User: The target is an NYN domain-containing protein from unclassified Theionarchaea, possibly just one domain of it. Its sequence is: MIQIYRWQRVGIFVDTQNLYYSAKNLYGAKVDFRKVLEVGLNQRQLIRAIIYVIRADIPEEESFFEALRNIGYEVKIKELRTYYDGTKRGDWDMGIAIDTIKLAEKLDTVILVSGDGDFVALVEHLKARGTRVEVMAFGKSTSSDLRRVANAFVDMDLNYENYLIR

The starting design is a 71-residue minibinder: MEDEYQEILNDLEVIREIKERRKRKGRPLTDDEREEIEDLLDDIEDKFSVIGDREERKRLMFMLLDILLDV

This is the structural model for those sequences.
Amino acid sequence: MIQIYRWQRVGIFVDTQNLYYSAKNLYGAKVDFRKVLEVGLNQRQLIRAIIYVIRADIPEEESFFEALRNIGYEVKIKELRTYYDGTKRGDWDMGIAIDTIKLAEKLDTVILVSGDGDFVALVEHLKARGTRVEVMAFGKSTSSDLRRVANAFVDMDLNYENYLIR
Amino acid sequence: MEDEYQEILNDLEVIREIKERRKRKGRPLTDDEREEIEDLLDDIEDKFSVIGDREERKRLMFMLLDILLDV
Repeated sequence: MIQIYRWQRVGIFVDTQNLYYSAKNLYGAKVDFRKVLEVGLNQRQLIRAIIYVIRADIPEEESFFEALRNIGYEVKIKELRTYYDGTKRGDWDMGIAIDTIKLAEKLDTVILVSGDGDFVALVEHLKARGTRVEVMAFGKSTSSDLRRVANAFVDMDLNYENYLIR
Repeated sequence: MEDEYQEILNDLEVIREIKERRKRKGRPLTDDEREEIEDLLDDIEDKFSVIGDREERKRLMFMLLDILLDV
């Protein structure tokens, strides 16, 4: 087991869409992003906490973004894009990868808050450059490959009620 | 769909060329070069959002990671 030291410089990068759908599908509930930040940080030195959201132009969305800022997150917002077939999609996978690579040399630990297997290559590349990578997500909806390549996995299914808004 | 994939490949190639050029000259990136790379990364990120094919997404991610981690 790799020790956690309070002096570790930590960057936390939250894939909101992944967590939102995981919590909705598994528990029919919304995620408590304050608890995510608290547990992920684990009393270390917070350098950056960035949460990546997709704007859907729904009621109370701006209040939600402001609440995230009040918790201490930098909120990055992306608009939905219309595809050639008329569907609307948005994702932050590439943006998260770019941010983590740019910031990694200033960090002792990257905490990737997502279960998405598309991040396996990112985790492998960060580790190859000497960065410790922790993955935090609901284990039941997390890619097995992602869990395997992470230096540590924080399973939000354990005591899942603590991560949900009642 | 395939047009965005090719556009991302073109952007990645431009970034690669900028980094190779400064290596051949043995100097750090200029301010203009850094700005150009940032603009290209923004463009790549935006276009990546519409790539739906899983294999294409994996390939583009690997290419990006290789280019960005190359000193």

What is the site like?

Expert: The binder's second and third helices cover a helical, hydrophobic patch around the target's Met94, Ile98 and Ile101, bordered by acidic and basic side chains. Every residue I number above 71 is the target's; the rest are the binder's. All structures and outcomes here are computed predictions and may not reflect real binding.

User: By your estimate, does Glu38Asp with Ile44Ala strengthen, weaken or preserve binding?

Expert: Strengthens, by this estimate, so this becomes the working design. The shorter Asp38 keeps the salt bridge to Lys102. Ala44 only grazes Met94, where isoleucine rested, while Glu45 settles against Met94 and Ile98. Neither mutation can be credited alone.

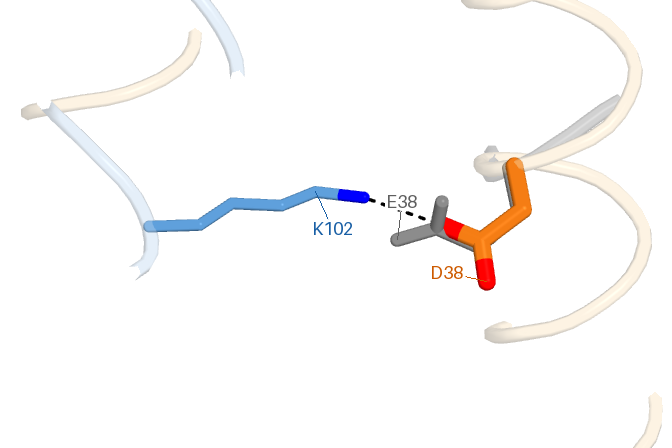
Glu38Asp beside Lys102, with the old side chain gray, the new one orange and target residues blue. The close-ups each come from a single predicted structure, whose polar contacts are dashed; the text counts only contacts that most of the models share.

User: Does Leu68Tyr hurt binding?

Expert: No, it is predicted to help, and is kept. Tyrosine retains Ile101 but loses Ile98. Nearby, Leu64 reaches Ile101 and Leu65 gains a backbone hydrogen bond with His125, so the benefit may be indirect.

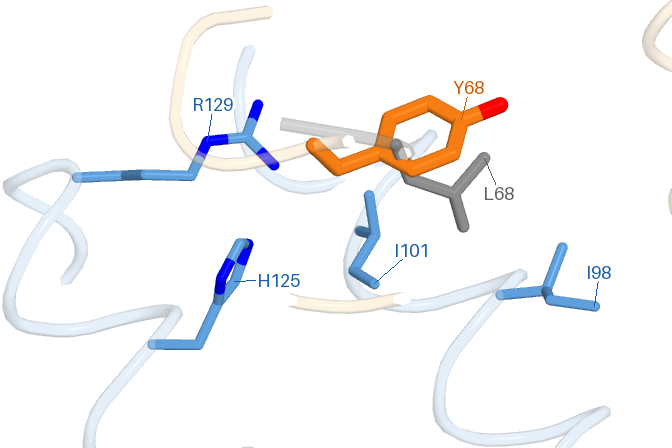
Leu68Tyr with Ile98, Ile101, His125 and Arg129.

User: Is Leu65Ile deleterious?

Expert: Yes, strongly so in the prediction, and it is dropped. Isoleucine still meets Ala121, Leu122 and His125, but loses Ile101 and the hydrogen bond. Its branch next to the backbone may suit this helical position poorly.

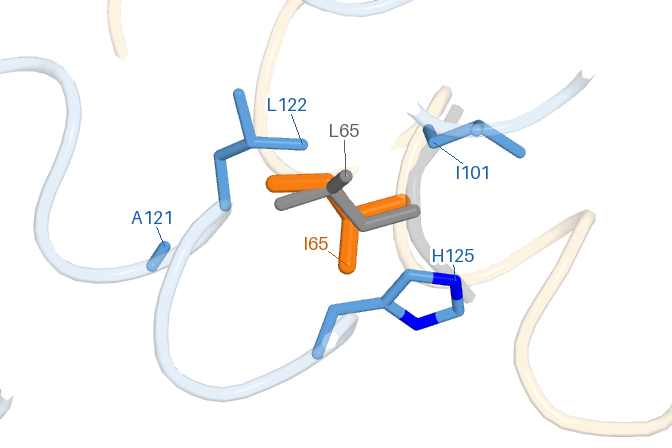
Leu65Ile among Ile101, Ala121, Leu122 and His125.

User: Would you expect Leu41Gln, Glu45Tyr and Arg57His together to destabilise the complex?

Expert: Yes, likely severely, so the working design stands. No reliable binding pose emerges. Leu41 covered Ile98, Glu45 paired with Lys78, and Arg57 bridged Asp91 and Asp93. Glutamine is polar, tyrosine bulky and histidine mostly uncharged, so any could be responsible.

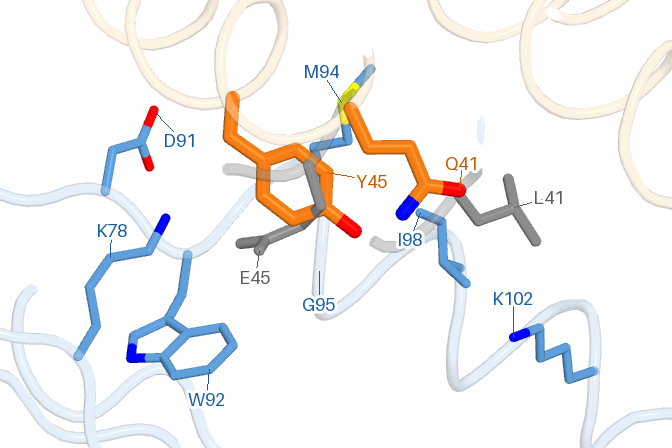
Glu45Tyr and Leu41Gln near Lys78, Met94, Gly95 and Ile98.

User: Should the Glu45Trp, Met61Lys mutant keep, gain or lose binding?

Expert: It is likely to lose a great deal, and is discarded. Its placement is uncertain. Tryptophan may crowd the spot where Glu45 lay against Gly95, and lysine brings charge where Met61 touched Asp93, Met94 and Ala97.

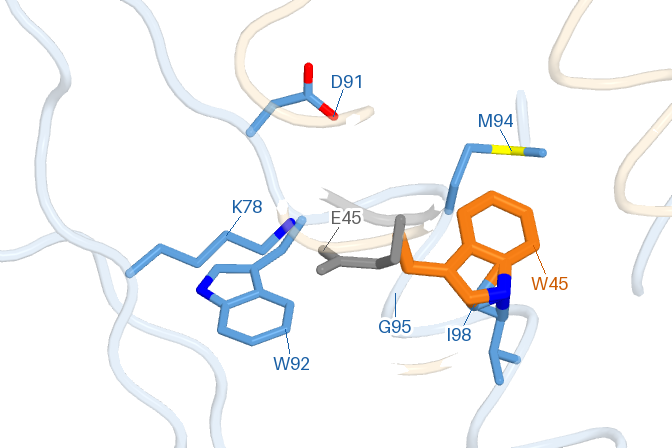
Glu45Trp near Lys78, Met94, Gly95 and Ile98.

User: What is your estimate for Ala44Glu, Asp46Pro and Ile51Val?

Expert: Much weaker predicted binding, so none is kept. The complex cannot be modelled confidently. Proline removes Asp46's salt bridge to Arg81 and may distort the helix, while glutamate puts charge near Met94. Ile51, in a loop, only brushed Arg89.

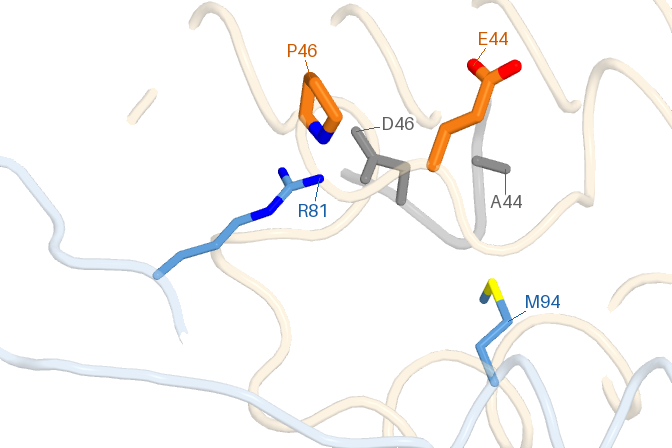
Ala44Glu and Asp46Pro near Met94 and Arg81, laid onto the earlier design's pose.

User: Do Glu45Asp, Asp46Glu and Leu65Lys hurt binding?

Expert: Yes, badly, as modelled, and they are dropped. Asp45 still pairs with Lys78 but leaves Met94 and Ile98. Glu46 trades the Arg81 salt bridge for a backbone hydrogen bond. Lys65 keeps only His125, and its charge may be unwelcome beside that hydrophobic surface.

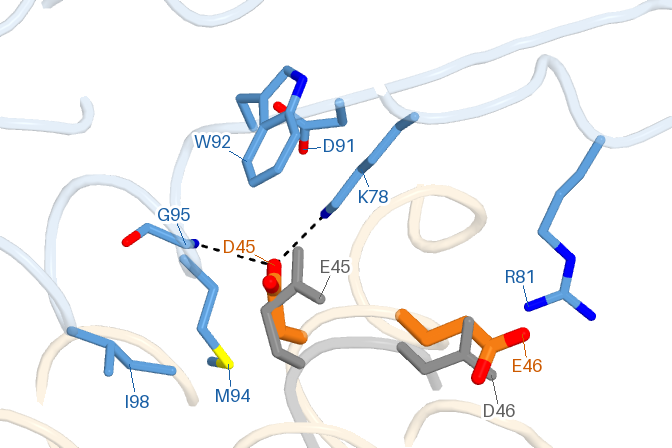
Glu45Asp and Asp46Glu with Lys78, Arg81, Met94 and Gly95.

User: Is Asp38Tyr with Arg57His deleterious?

Expert: Yes, highly, by prediction, so nothing changes. No dependable pose is found. The mutations remove the charges that paired with Lys102 and with Asp91 and Asp93, and either loss could matter.

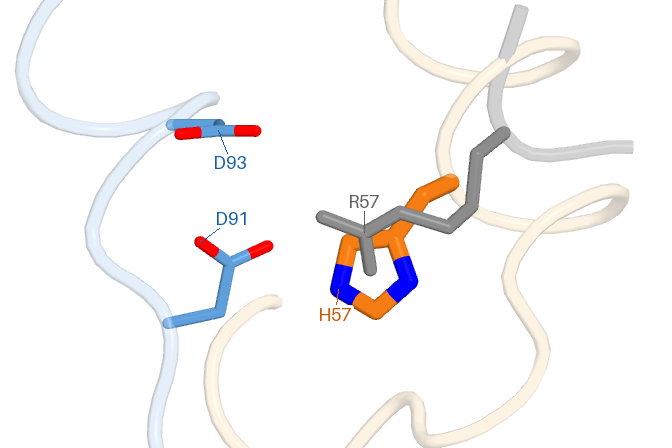
Arg57His beside Asp91 and Asp93.

User: Would you expect Met61Glu to destabilise the complex?

Expert: Yes, likely by a wide margin, and methionine stays. The binder no longer docks convincingly. Glutamate probably fails because it sets a negative charge beside Asp93 and against nonpolar Met94 and Ala97.

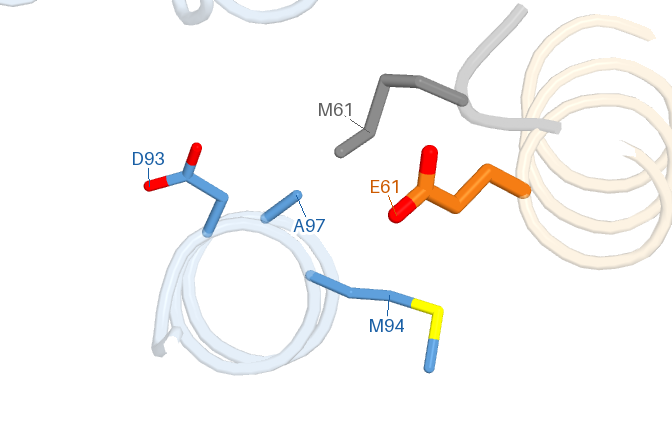
Met61Glu with Asp93, Met94 and Ala97.

User: Is Glu45Ala with Val50Leu expected to keep, gain or lose binding?

Expert: Likely to gain, and both join the working design. Ala45 swaps the Lys78 salt bridge for a backbone hydrogen bond and still touches Met94, so that charge pair appears dispensable. Valine met only Tyr83; the longer Leu50 also reaches Arg81 and adds a backbone hydrogen bond with Tyr83. Either mutation could drive the gain.

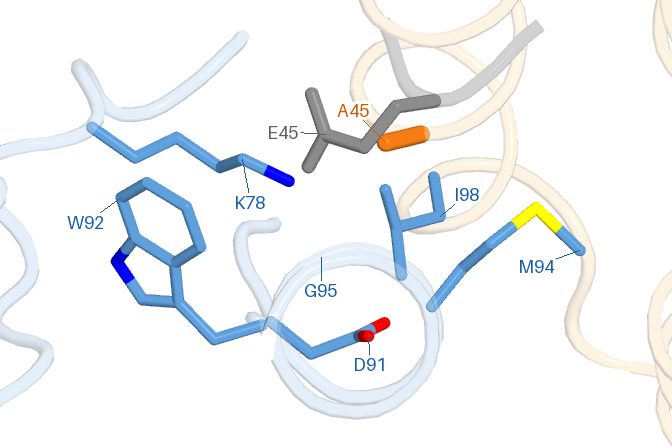
Glu45Ala near Lys78, Met94, Gly95 and Ile98.

User: How would you estimate the effect of Leu41Ile with Leu69His?

Expert: It weakens binding greatly, by this estimate, and is set aside. Ile41 still covers Ile98, and His69 gains a backbone hydrogen bond with Arg129 where leucine only skimmed His125. Leu64 loses Ile101 and Leu65 its hydrogen bond, but these shifts hardly explain such a drop.

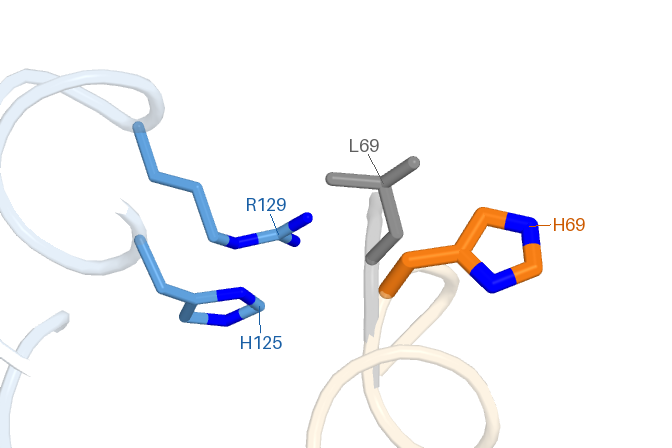
Leu69His beside His125 and Arg129.

User: Do Ser49Glu, Leu64Phe and Tyr68Gly hurt binding?

Expert: Yes, they are predicted to hurt considerably, and are not kept. Glu49 turns serine's hydrogen bond with Lys78 into a salt bridge, and Phe64 spreads onto Met94 and Ala97. However, Gly68 abandons Ile101 and may loosen the helix, while Leu50 loses Arg81.

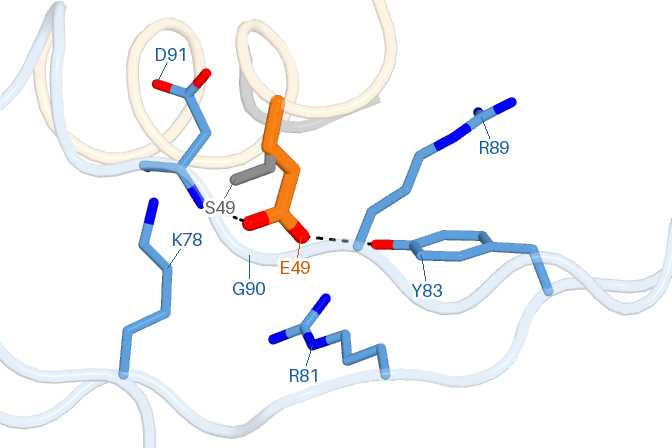
Ser49Glu with Lys78, Tyr83, Gly90 and Asp91.

User: Is the Leu41Asp, Ala44Phe, Leu64Glu combination deleterious?

Expert: Yes, markedly in the prediction, so it is dropped. Asp41 gains a salt bridge to Lys102, and Phe44 rests on Met94. Yet carboxylates now replace both leucines against Ile98, and shielding those charges from water is probably costly.

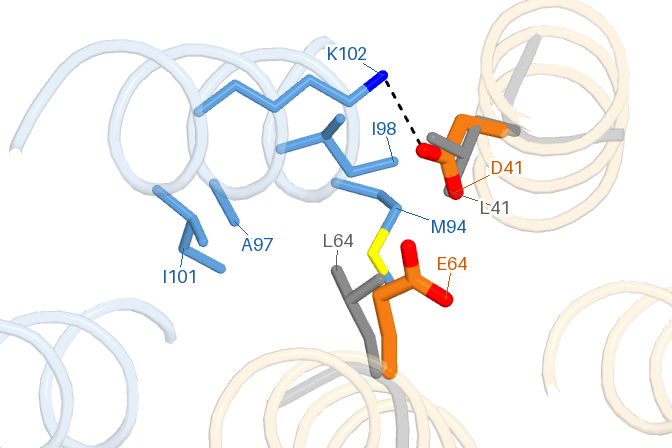
Leu64Glu and Leu41Asp around Met94, Ile98, Ile101 and Lys102.

User: Would you expect Leu65Ala, Tyr68Leu and Asp70Asn to destabilise the complex?

Expert: No, it is likely stabilised, and this becomes the working design. Ala65 keeps only His125, the restored Leu68 holds Ile101, and Asn70 makes faint new contact with His125 and Arg129. Meanwhile Arg57, Met61 and Phe62 gain contact with Asp118, Phe119 and His125, respectively. Small, helix-friendly alanine may let the helix reseat, though no mutation is isolated.

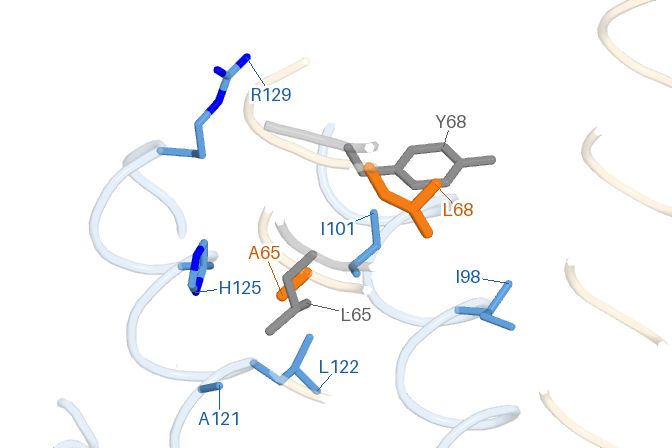
Leu65Ala and Tyr68Leu with Ile101, Ala121, Leu122 and His125.

User: Should Arg57Tyr with Ala65Val keep, gain or lose binding?

Expert: It is likely to lose heavily, and is discarded. Tyrosine hydrogen-bonds to Asp91 and Asp93 but cannot replace arginine's salt bridges to them and Asp118. Val65 adds Ile101 and Leu122, though it branches like isoleucine, and Met61 slips off Met94 and Phe119.

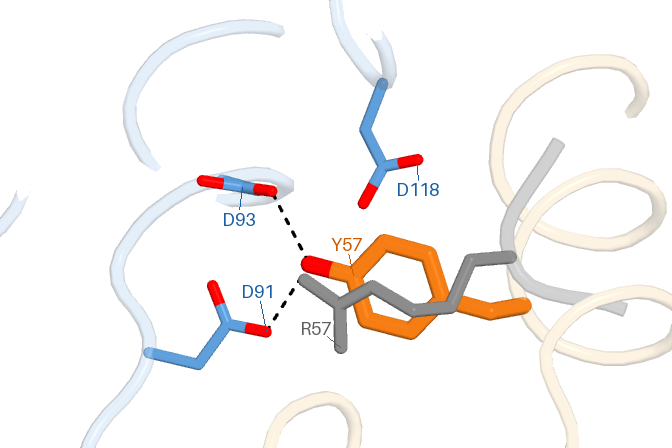
Arg57Tyr facing Asp91, Asp93 and Asp118.

User: What do you estimate for Phe48Leu with Met61Ile?

Expert: Far weaker predicted binding, so the working design stands. Both positions keep Met94 but lose Asp93, and position 61 also loses Phe119. The replacements probably lack the reach of phenylalanine and methionine.

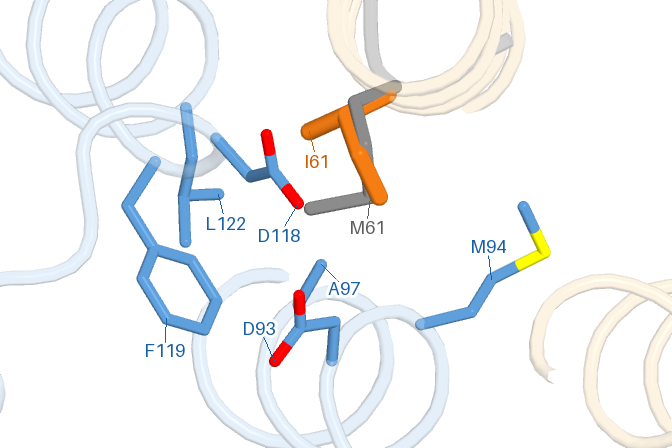
Met61Ile near Asp93, Met94 and Phe119.

User: Does Leu64Tyr with Asp66Lys hurt binding?

Expert: Yes, severely, as modelled, and neither is kept. No trustworthy pose results. Tyrosine may be too large or polar where leucine met Met94 and Ile98. Asp66 had only glancing contact with His125, but its charge reversal could contribute.

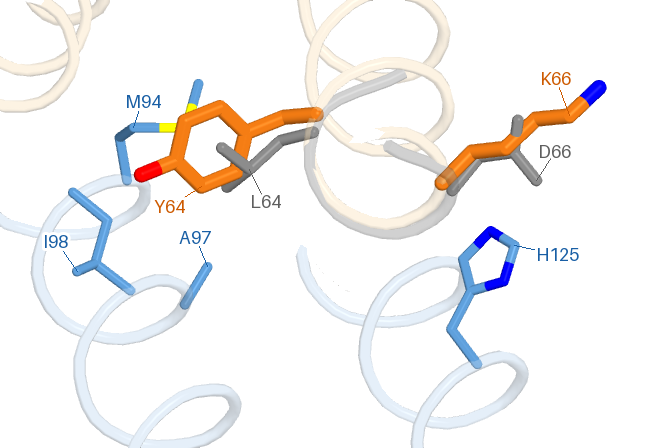
Leu64Tyr and Asp66Lys near Met94, Ile98 and His125.

User: Which design is best overall?

Expert: The one carrying Glu38Asp, Ile44Ala, Glu45Ala, Val50Leu, Leu65Ala and Asp70Asn, with position 68 back at leucine. It is predicted to bind far better than the start, with a confidently modelled interface. Its sequence is: MEDEYQEILNDLEVIREIKERRKRKGRPLTDDEREEIDDLLDDAADKFSLIGDREERKRLMFMLADILLNV

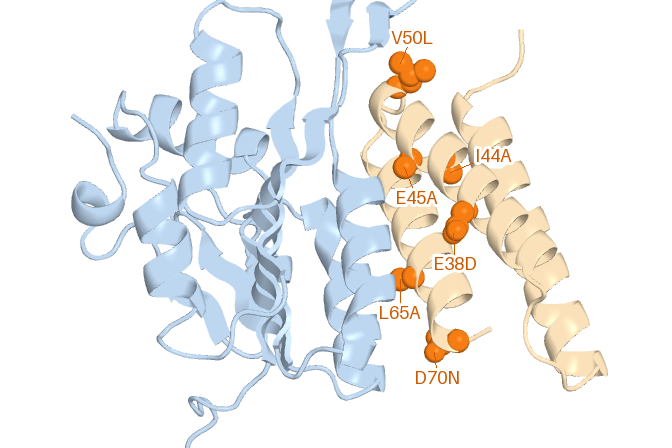
The final complex, with the target pale blue, the binder pale orange and side chains that differ from the start as orange spheres.

User: What does this target want from a binder?

Expert: The predictions favor a hydrophobic core: Leu41, Phe48, Met61 and Leu64 over the target's Met94 and Ile98, leucine or tyrosine at 68 against Ile101, and Phe62 and Leu69 by His125. Around it, they favor Arg57 facing Asp91, Asp93 and Asp118, acids at 38 and 46 for Lys102 and Arg81, and Leu50 against Arg81 and Tyr83. Alanine suits 44, 45 and 65.

They disfavor charge in the core, aromatics at 45, isoleucine or valine at 65, losing Arg57, and proline or glycine in the contact helices. Only Leu68Tyr, Leu65Ile and Met61Glu are tested alone, so the other preferences are less certain.